# Reshaping a nanobody interface with a putative pterin-4-alpha-carbinolamine dehydratase

The target, a putative pterin-4-alpha-carbinolamine dehydratase from Pseudomonadota (possibly one domain of it): MIVDGLNIENEIPLWVLEGKTIQREFVFKNFKQAFEFMTLCAGYAEEIDHHPDWSNSWNKVSVSLSTHSAGALTKLDIQLAKAMDAFASQVSPN

The starting nanobody: QVQLVESGGGLVQPGGSLRLSCAASGFTDDDSIDTWVRQAPGKGPEWIATIYESGRTFYADSTKGRFTISRDNAKNTLYLQMTSLKPEDTALYYCARLDFDPYDLSSKQYRGPGTQVTVSS

Predicted complex (target, then binder):
């Protein structure tokens, strides 16, 4: 699928496309790492004014991204997804 | 050719201070997220601090109040000012940069080789 000229499968291969959303579950060693991850993500969401629909249960963070105002995925969803992937690797290897 | 190179590590006594530098070269994009991570022998990586393009900063609880992340955009250099150092701060310290290409958006995460900090009497 192409979003704003970008091939989602190539750009964010760890995310699953479901309808008009992209989704990923992040699993950490413990709650401390999960919360550090969410803290980093929240900071970046504010930087780009684009926020996830997400939940946390102990060491897991479930994330769903979409652009409600567009009724579709946009570059912002891909940009946030890539940042989240990077933050996860910084907080917990693998 | 992009590169991140850390410096400023060394041997320091408990209670001492160090300033780590991370020199970035070859980057053409202005929008980056810069991070310090450390790894002690036999342990996994530990996130320390992050600075966003806006200058907003976040700190891990273990180093909050003792460490300060900063960036000099004119010198393209990231800093970690460390104070009140403890033996448990002994680790290899890395800088990492997430650099977004405005046309590609593919992952452009870079890491330096690290600089050793040893806190011991």
């Amino acid at each position: 699928m192409i979003v704003d000229g970008l091939n989602i499968e190539n750009e964010i291969p760890l995310w699953v496309l479901e309808g008009k959303t992209i989704q990923r579950e992040f699993v950490f060693k413990n709650f401390k790492q999960a919360f550090e991850f969410m803290t980093l993500c929240a900071g970046y969401a504010e930087e780009i004014d684009h926020h996830p629909d997400w939940s946390n249960s102990w060491n897991k963070v479930s994330v769903s991204l979409s652009t409600h105002s567009a009724g579709a995925l946009t570059k912002l969803d891909i940009q946030l997804a890539k940042a989240m992937d990077a933050f996860a690797s910084q907080v917990s290897p693998n | 050719q992009v590169q991140l190179v850390e410096s400023g590590g060394g041997l320091v006594q408990p209670g001492g201070s160090l300033r780590l530098s991370c020199a970035a070269s070859g980057f053409t994009d202005d929008d980056s997220i810069d991070t310090w991570v450390r790894q002690a022998p036999g342990k996994g990586p530990e996130w320390i601090a992050t600075i966003y393009e806006s200058g907003r900063t976040f700190y891990a609880d273990s180093t909050k109040g003792r460490f300060t992340i900063s960036r000099d955009n004119a010198k393209n250099t990231l800093y970690l000012q460390m104070t009140s150092l403890k033996p448990e701060d002994t680790a290899l310290y890395y800088c990492a940069r997430l650099d977004f290409d405005p046309y590609d958006l593919s992952s452009k995460q870079y890491r330096g080789p690290g600089t050793q900090v040893t806190v011991s009497s």

The site is mostly helical, with hydrophobic target residues such as L40, Y44, A83, A86 and F87 alongside the polar E47, K82 and Q90. The nanobody's CDR2 loop lies along target residues T39 to E47, while CDR3 covers K75 to Q90. CDR1 and the framework add further contacts.

Numbering is sequential along each chain and follows no antibody scheme, and all replacements are in the binder. Both the structures and the effects on binding are computed rather than measured, so they may be mistaken.

## 1. S54Y/R56Y

S54Y/R56Y is predicted to bind far worse than the starting design, the current lead. In CDR2, S54 hydrogen-bonds to target E47, and R56 forms a salt bridge with it. The variant has no reliable pose, but two bulky, neutral rings probably cannot reproduce this arrangement.

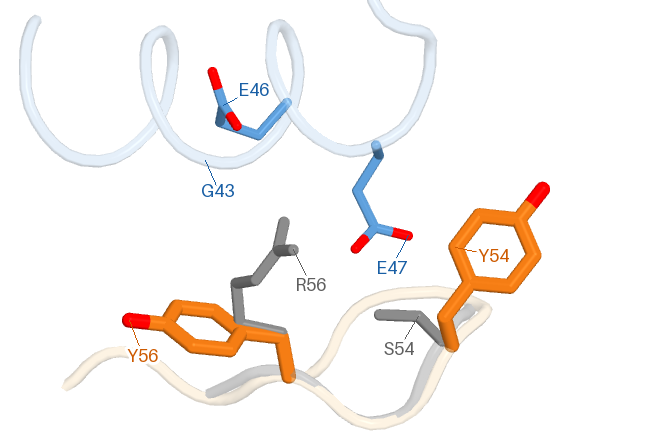
S54Y/R56Y overlaid on the earlier pose near target G43, E46 and E47, with old side chains gray, new ones orange and target residues blue. Only one of the repeated predictions is pictured each time, with dashes for its possible hydrogen bonds; the text follows the consensus of the predictions, so the two can differ.

## 2. T50Y/D104H/Q109R

By the model, T50Y/D104H/Q109R is much less likely to bind. Binder T50 rests against target L40, and binder Q109 hydrogen-bonds to target S89 and Q90. Larger side chains may crowd either spot, although no dependable complex emerges to show this.

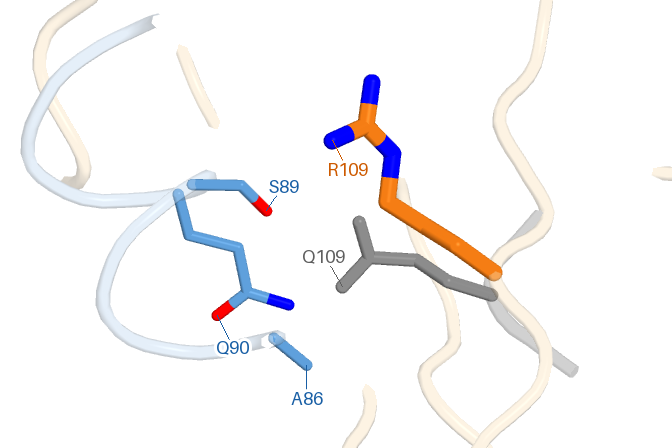
Q109R overlaid on the earlier pose beside target A86, S89 and Q90.

## 3. F58Y/S106T

F58Y/S106T is predicted to bind about as well as the current lead, which stays. Either ring at binder position 58 covers target T39 and G43, and position 106 remains peripheral. Small contact gains elsewhere in CDR2 bring no evident advantage.

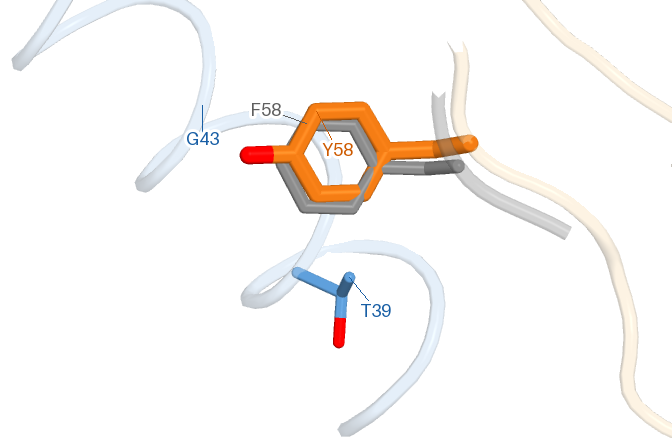
F58Y beside target T39 and G43.

## 4. Y52K/Q109R

With Y52K/Q109R, predicted binding is far worse. Binder Y52 normally nestles among target G43, Y44, E47 and F87. Lysine might pair with the glutamate, but it lacks the ring's broad surface. The variant cannot be placed reliably, and Q109R may share responsibility.

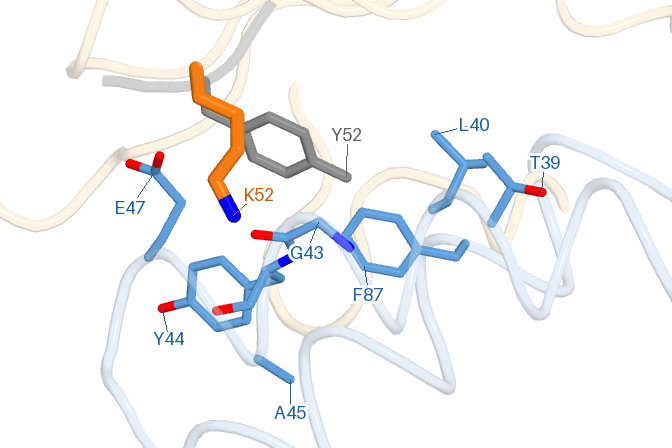
Y52K overlaid on the earlier pose among target L40, G43, Y44, E47 and F87.

## 5. S54N/R56A/S107Q

The model finds S54N/R56A/S107Q much less likely to bind. Alanine cannot keep binder R56's salt bridge to target E47, and asparagine may disturb the hydrogen bonds made by binder S54. Binder S107 only grazes target K82 beforehand. The new geometry is uncertain.

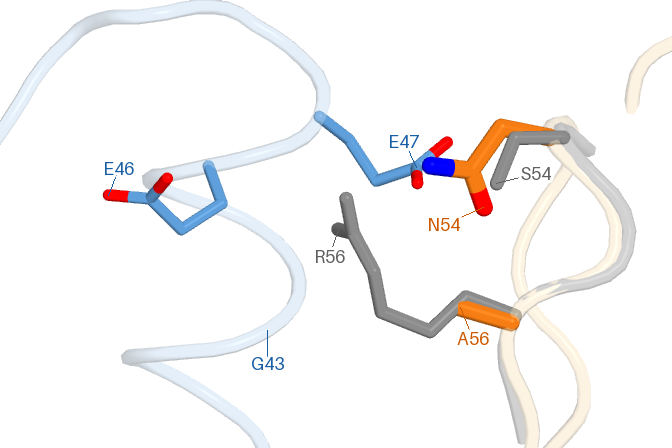
S54N/R56A overlaid on the earlier pose near target G43, E46 and E47.

## 6. T50S/L98M

T50S/L98M is predicted to bind far worse. Serine removes a methyl group beside target L40, while flexible methionine replaces a branched leucine against target A83 and A86. No convincing pose remains, suggesting that at least one spot is sensitive to shape.

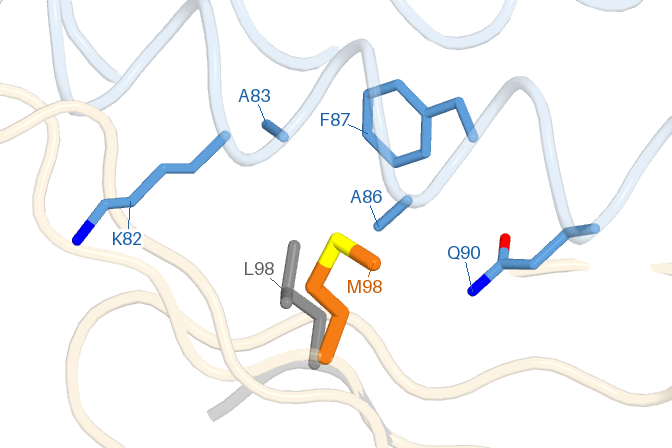
L98M overlaid on the earlier pose near target A83, A86 and F87.

## 7. D31N/Y52F

D31N/Y52F is predicted to bind better and becomes the current lead. Binder F52 keeps the ring contacts with target G43, Y44, E47 and F87 but gives up tyrosine's hydrogen bond to the target L40 backbone. Binder R56 also loses its salt bridge, so neither interaction seems essential.

The site may prefer a nonpolar ring, since burying a hydroxyl costs its bonds to water. Binder position 31 makes no lasting contact before or after, but removing its charge could also contribute.

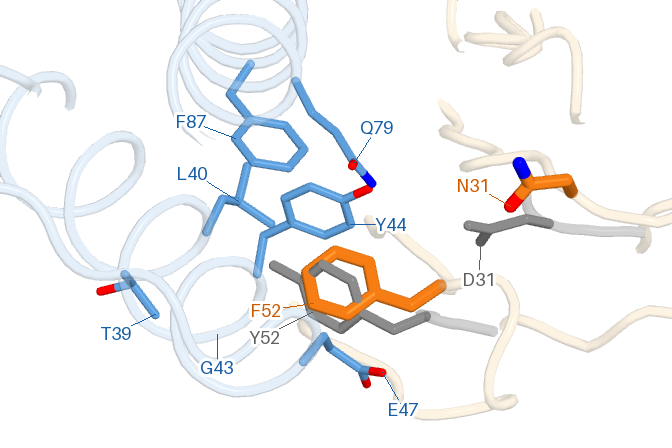
D31N/Y52F with target L40, G43, Y44, E47 and F87.

## 8. L105Y/Q109L

L105Y/Q109L is much less likely to bind than the current lead, by the model. Binder L105 lies against target K75 and Q79, and binder Q109 touches target A86 and hydrogen-bonds to target S89. The replacements add bulk at one position and remove polarity at the other, leaving no trustworthy pose.

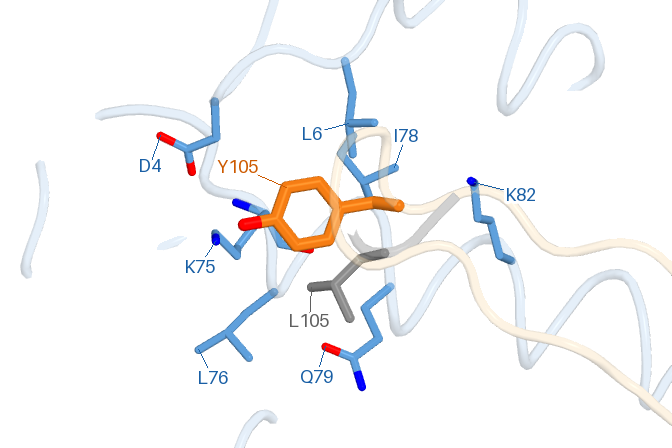
L105Y overlaid on the earlier pose near target L6, K75, Q79 and K82.

## 9. E53I/D104I/Q109T

Predicted binding is far worse for E53I/D104I/Q109T. Two lightly contacting binder acids become hydrophobic, and threonine may be too short to reach target S89 as glutamine does. Without a settled pose, the cause remains open.

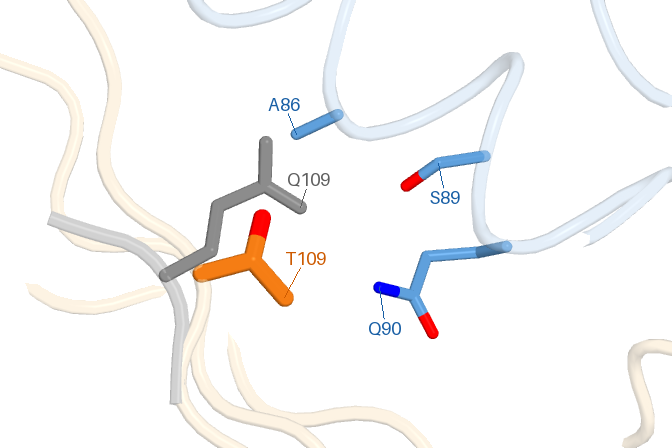
Q109T overlaid on the earlier pose beside target A86, S89 and Q90.

## 10. S54H/R56Q

S54H/R56Q makes binding much less likely, by the model. In the current lead, S54 still hydrogen-bonds to target E47, whereas R56 only brushes that helix. The new contacts are uncertain, but histidine may fit poorly in serine's place.

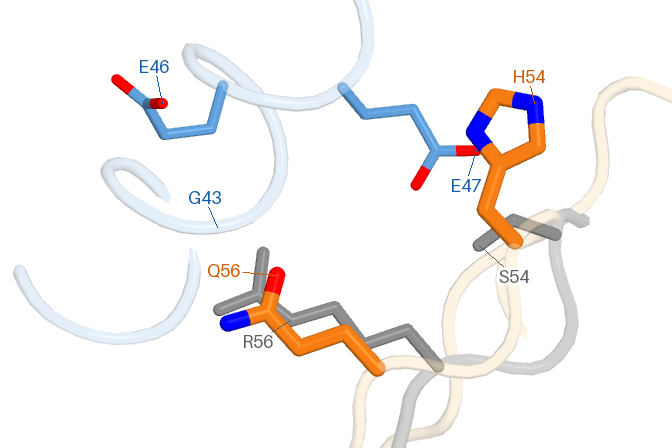
S54H/R56Q near target G43, E46 and E47.

## 11. L105Y/Q109E

L105Y/Q109E is predicted to bind better, and both replacements join the current lead. Binder Y105 lies against target K75, and binder E109 against target A86. Both positions lose their hydrogen bonds, but binder S107 now touches and hydrogen-bonds to target K82.

This variant differs from variant 8 only at position 109, so alongside Y105, glutamate is strongly favored over leucine. A polar residue may suit the edge of the site near target S89 and Q90, though no salt bridge appears. Tyrosine's own contribution is not isolated.

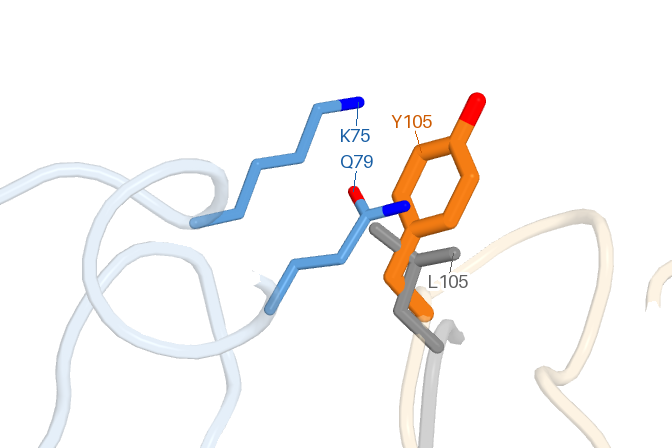
L105Y beside target K75 and Q79.

## 12. I33F/D104V

By the model, I33F/D104V is less likely to bind. In CDR1, F33 meets target Y44 and F87 just as isoleucine does, and binder N31 gains contacts with target Y44 and I48. Binder position 104 still skims target L6. These contacts do not explain the decline.

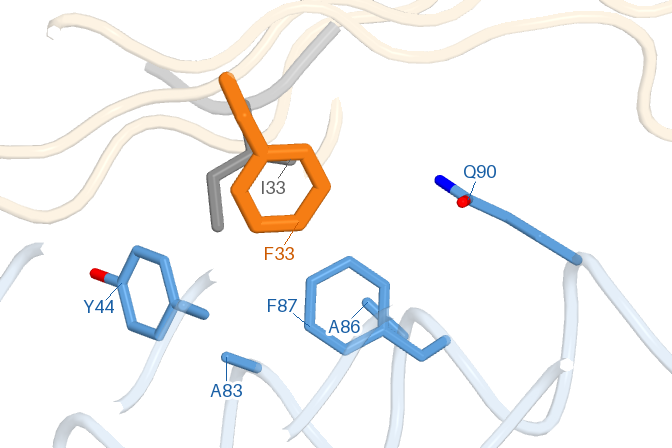
I33F among target Y44, A83, F87 and Q90.

## 13. I33Q/E109Y

I33Q/E109Y is predicted to bind far worse. Glutamine would bring a polar amide to the rings of target Y44 and F87, while tyrosine adds bulk near target A86. Either could explain the lack of a credible complex.

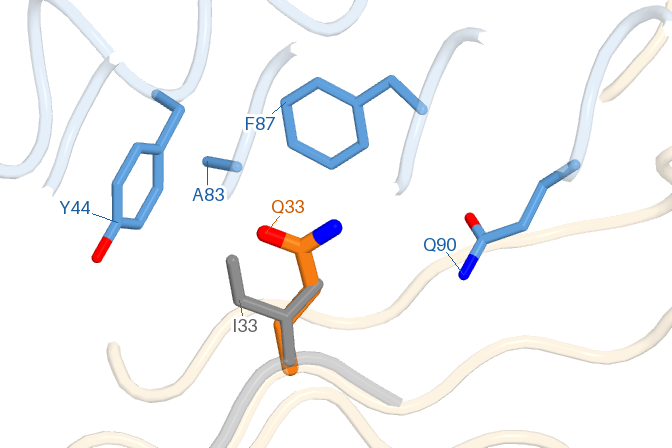
I33Q overlaid on the earlier pose near target Y44 and F87.

## 14. F58S/Y105D

The model makes F58S/Y105D much less likely to bind. The binder loses one ring covering target T39, L40 and G43 and another against target K75. No clear pose forms, plausibly because short polar side chains cannot replace that surface.

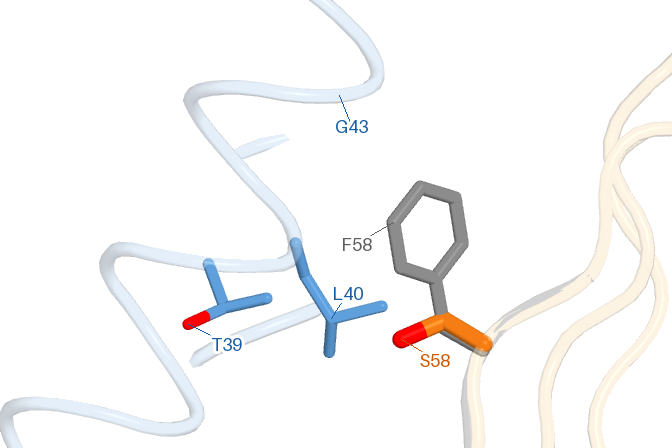
F58S overlaid on the earlier pose beside target T39, L40 and G43.

## 15. F58L/D104V/S107E

For F58L/D104V/S107E, predicted binding is far worse. Leucine keeps binder position 58 hydrophobic but lacks a flat face to lay over target G43. Glutamate could attract target K82, yet may not fit where binder S107 does. The pose is too uncertain to distinguish these explanations.

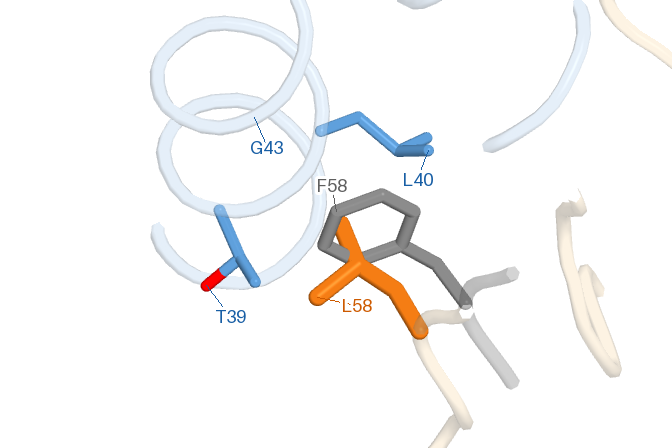
F58L beside target T39, L40 and G43.

## 16. L98I/S106Y

L98I/S106Y is predicted to bind far worse. Binder position 98 shifts from target A83 to A86 and F87, while binder Y106 stays peripheral. Binder R56 regains its salt bridge, but S54 and S107 each lose a hydrogen bond to the target. Isoleucine's branching near the backbone may alter how the nanobody sits, though the tyrosine could too.

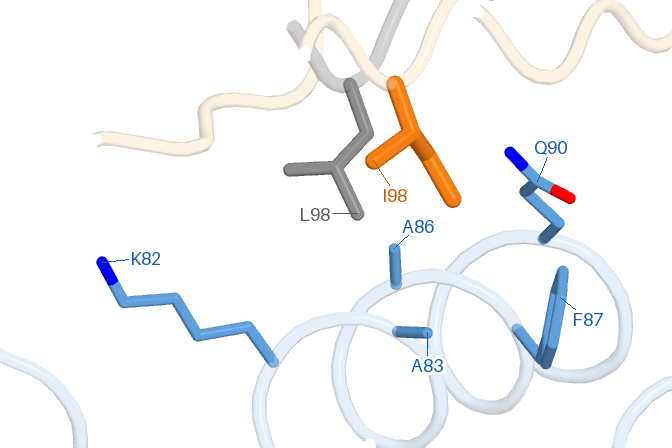
L98I near target A83, A86 and F87.

## 17. R56K/D104K

R56K/D104K is less likely to bind, by the model. Both positions make only glancing contact before and after. Despite gains elsewhere, binder S107 trades its side-chain hold on target K82 for a backbone hydrogen bond. Positive charge in CDR3 may be unwelcome near the target's lysines.

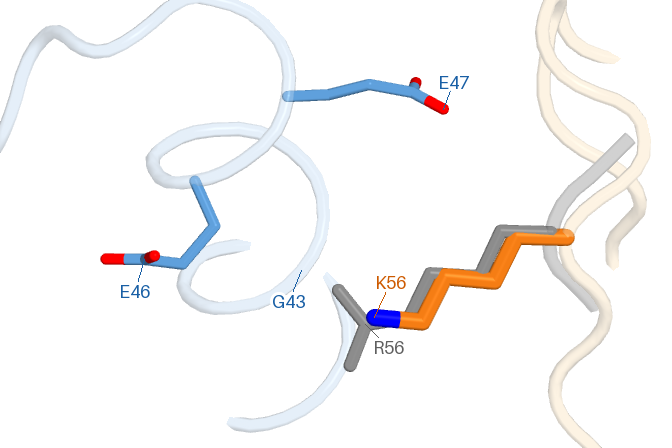
R56K near target G43, E46 and E47.

## 18. E53P/D104T/K108H

E53P/D104T/K108H is predicted to bind better and becomes the current lead. Binder E53 holds a negative charge close to target E47, whereas proline rests against that residue without repulsion. Binder T104 hardly meets target L6, and binder H108 has no persistent contact.

Charge relief is a plausible explanation, but variant 9 also removes this acid. Proline's rigid shape or the accompanying replacements may therefore matter.

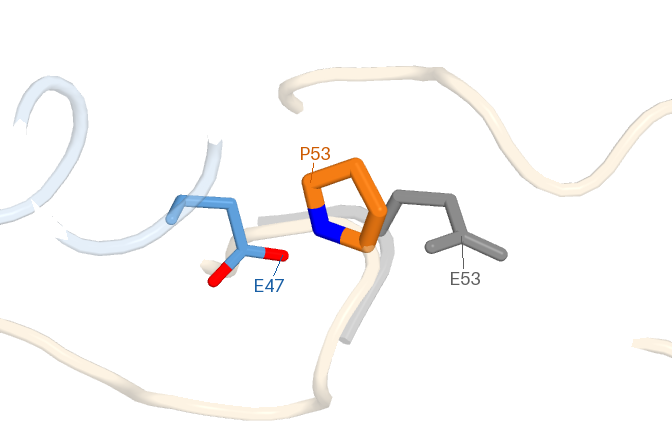
E53P beside target E47.

## 19. T57A/F100L/E109L

By the model, T57A/F100L/E109L is much less likely to bind. Binder F100 lies across target Q79 and K82, but leucine contacts target Y44 instead. Binder L109 meets target Q90, which loses its hydrogen bond to binder T35. Either rearrangement may be costly, while binder position 57 has no steady contact in either design.

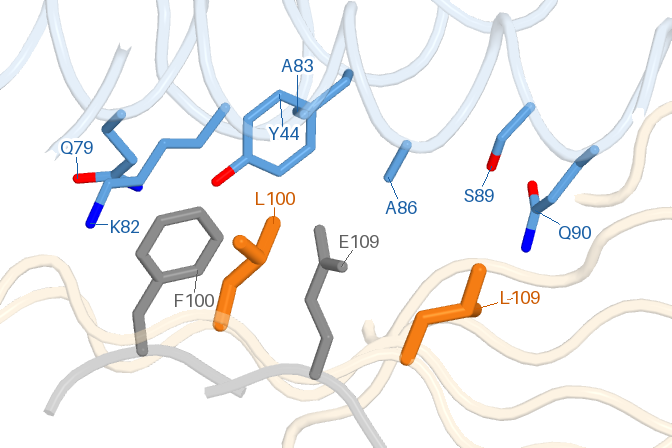
F100L/E109L with target Y44, Q79, K82, A86 and Q90.

## The resulting design

The best design overall is variant 18: QVQLVESGGGLVQPGGSLRLSCAASGFTDDNSIDTWVRQAPGKGPEWIATIFPSGRTFYADSTKGRFTISRDNAKNTLYLQMTSLKPEDTALYYCARLDFDPYTYSSHEYRGPGTQVTVSS

It carries D31N/Y52F/E53P/D104T/L105Y/K108H/Q109E and is predicted to bind far better than the start, with moderate confidence in the modelled interface.

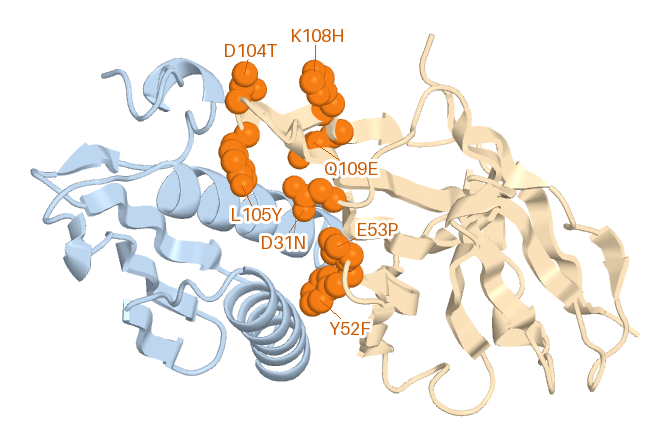
The final complex, with the target pale blue, the binder pale orange and side chains that differ from the start as orange spheres.

## What this target wants from a binder

The predictions favor closely fitted hydrophobic side chains along the helices. The binder places I33 and F52 against target Y44 and F87, a flat ring at 58 over target G43, and L98 on target A83. Its aromatic F100 and Y105 cover the long side chains of target K75, Q79 and K82. Binder T35, P45, W47 and T50 keep their starting contacts.

Among polar contacts, the predictions favor small hydrogen-bonding residues, with binder S54 facing target E47 and binder S107 facing target K82. The best design also has neutral proline at 53 and retains R56. The clearest single preference is glutamate over leucine at binder position 109.

Most other preferences are inferred from grouped replacements. With that caution, the predictions argue against enlarging binder S54, removing the interface rings, reshaping L98, making position 33 polar or placing an acid beside target E47.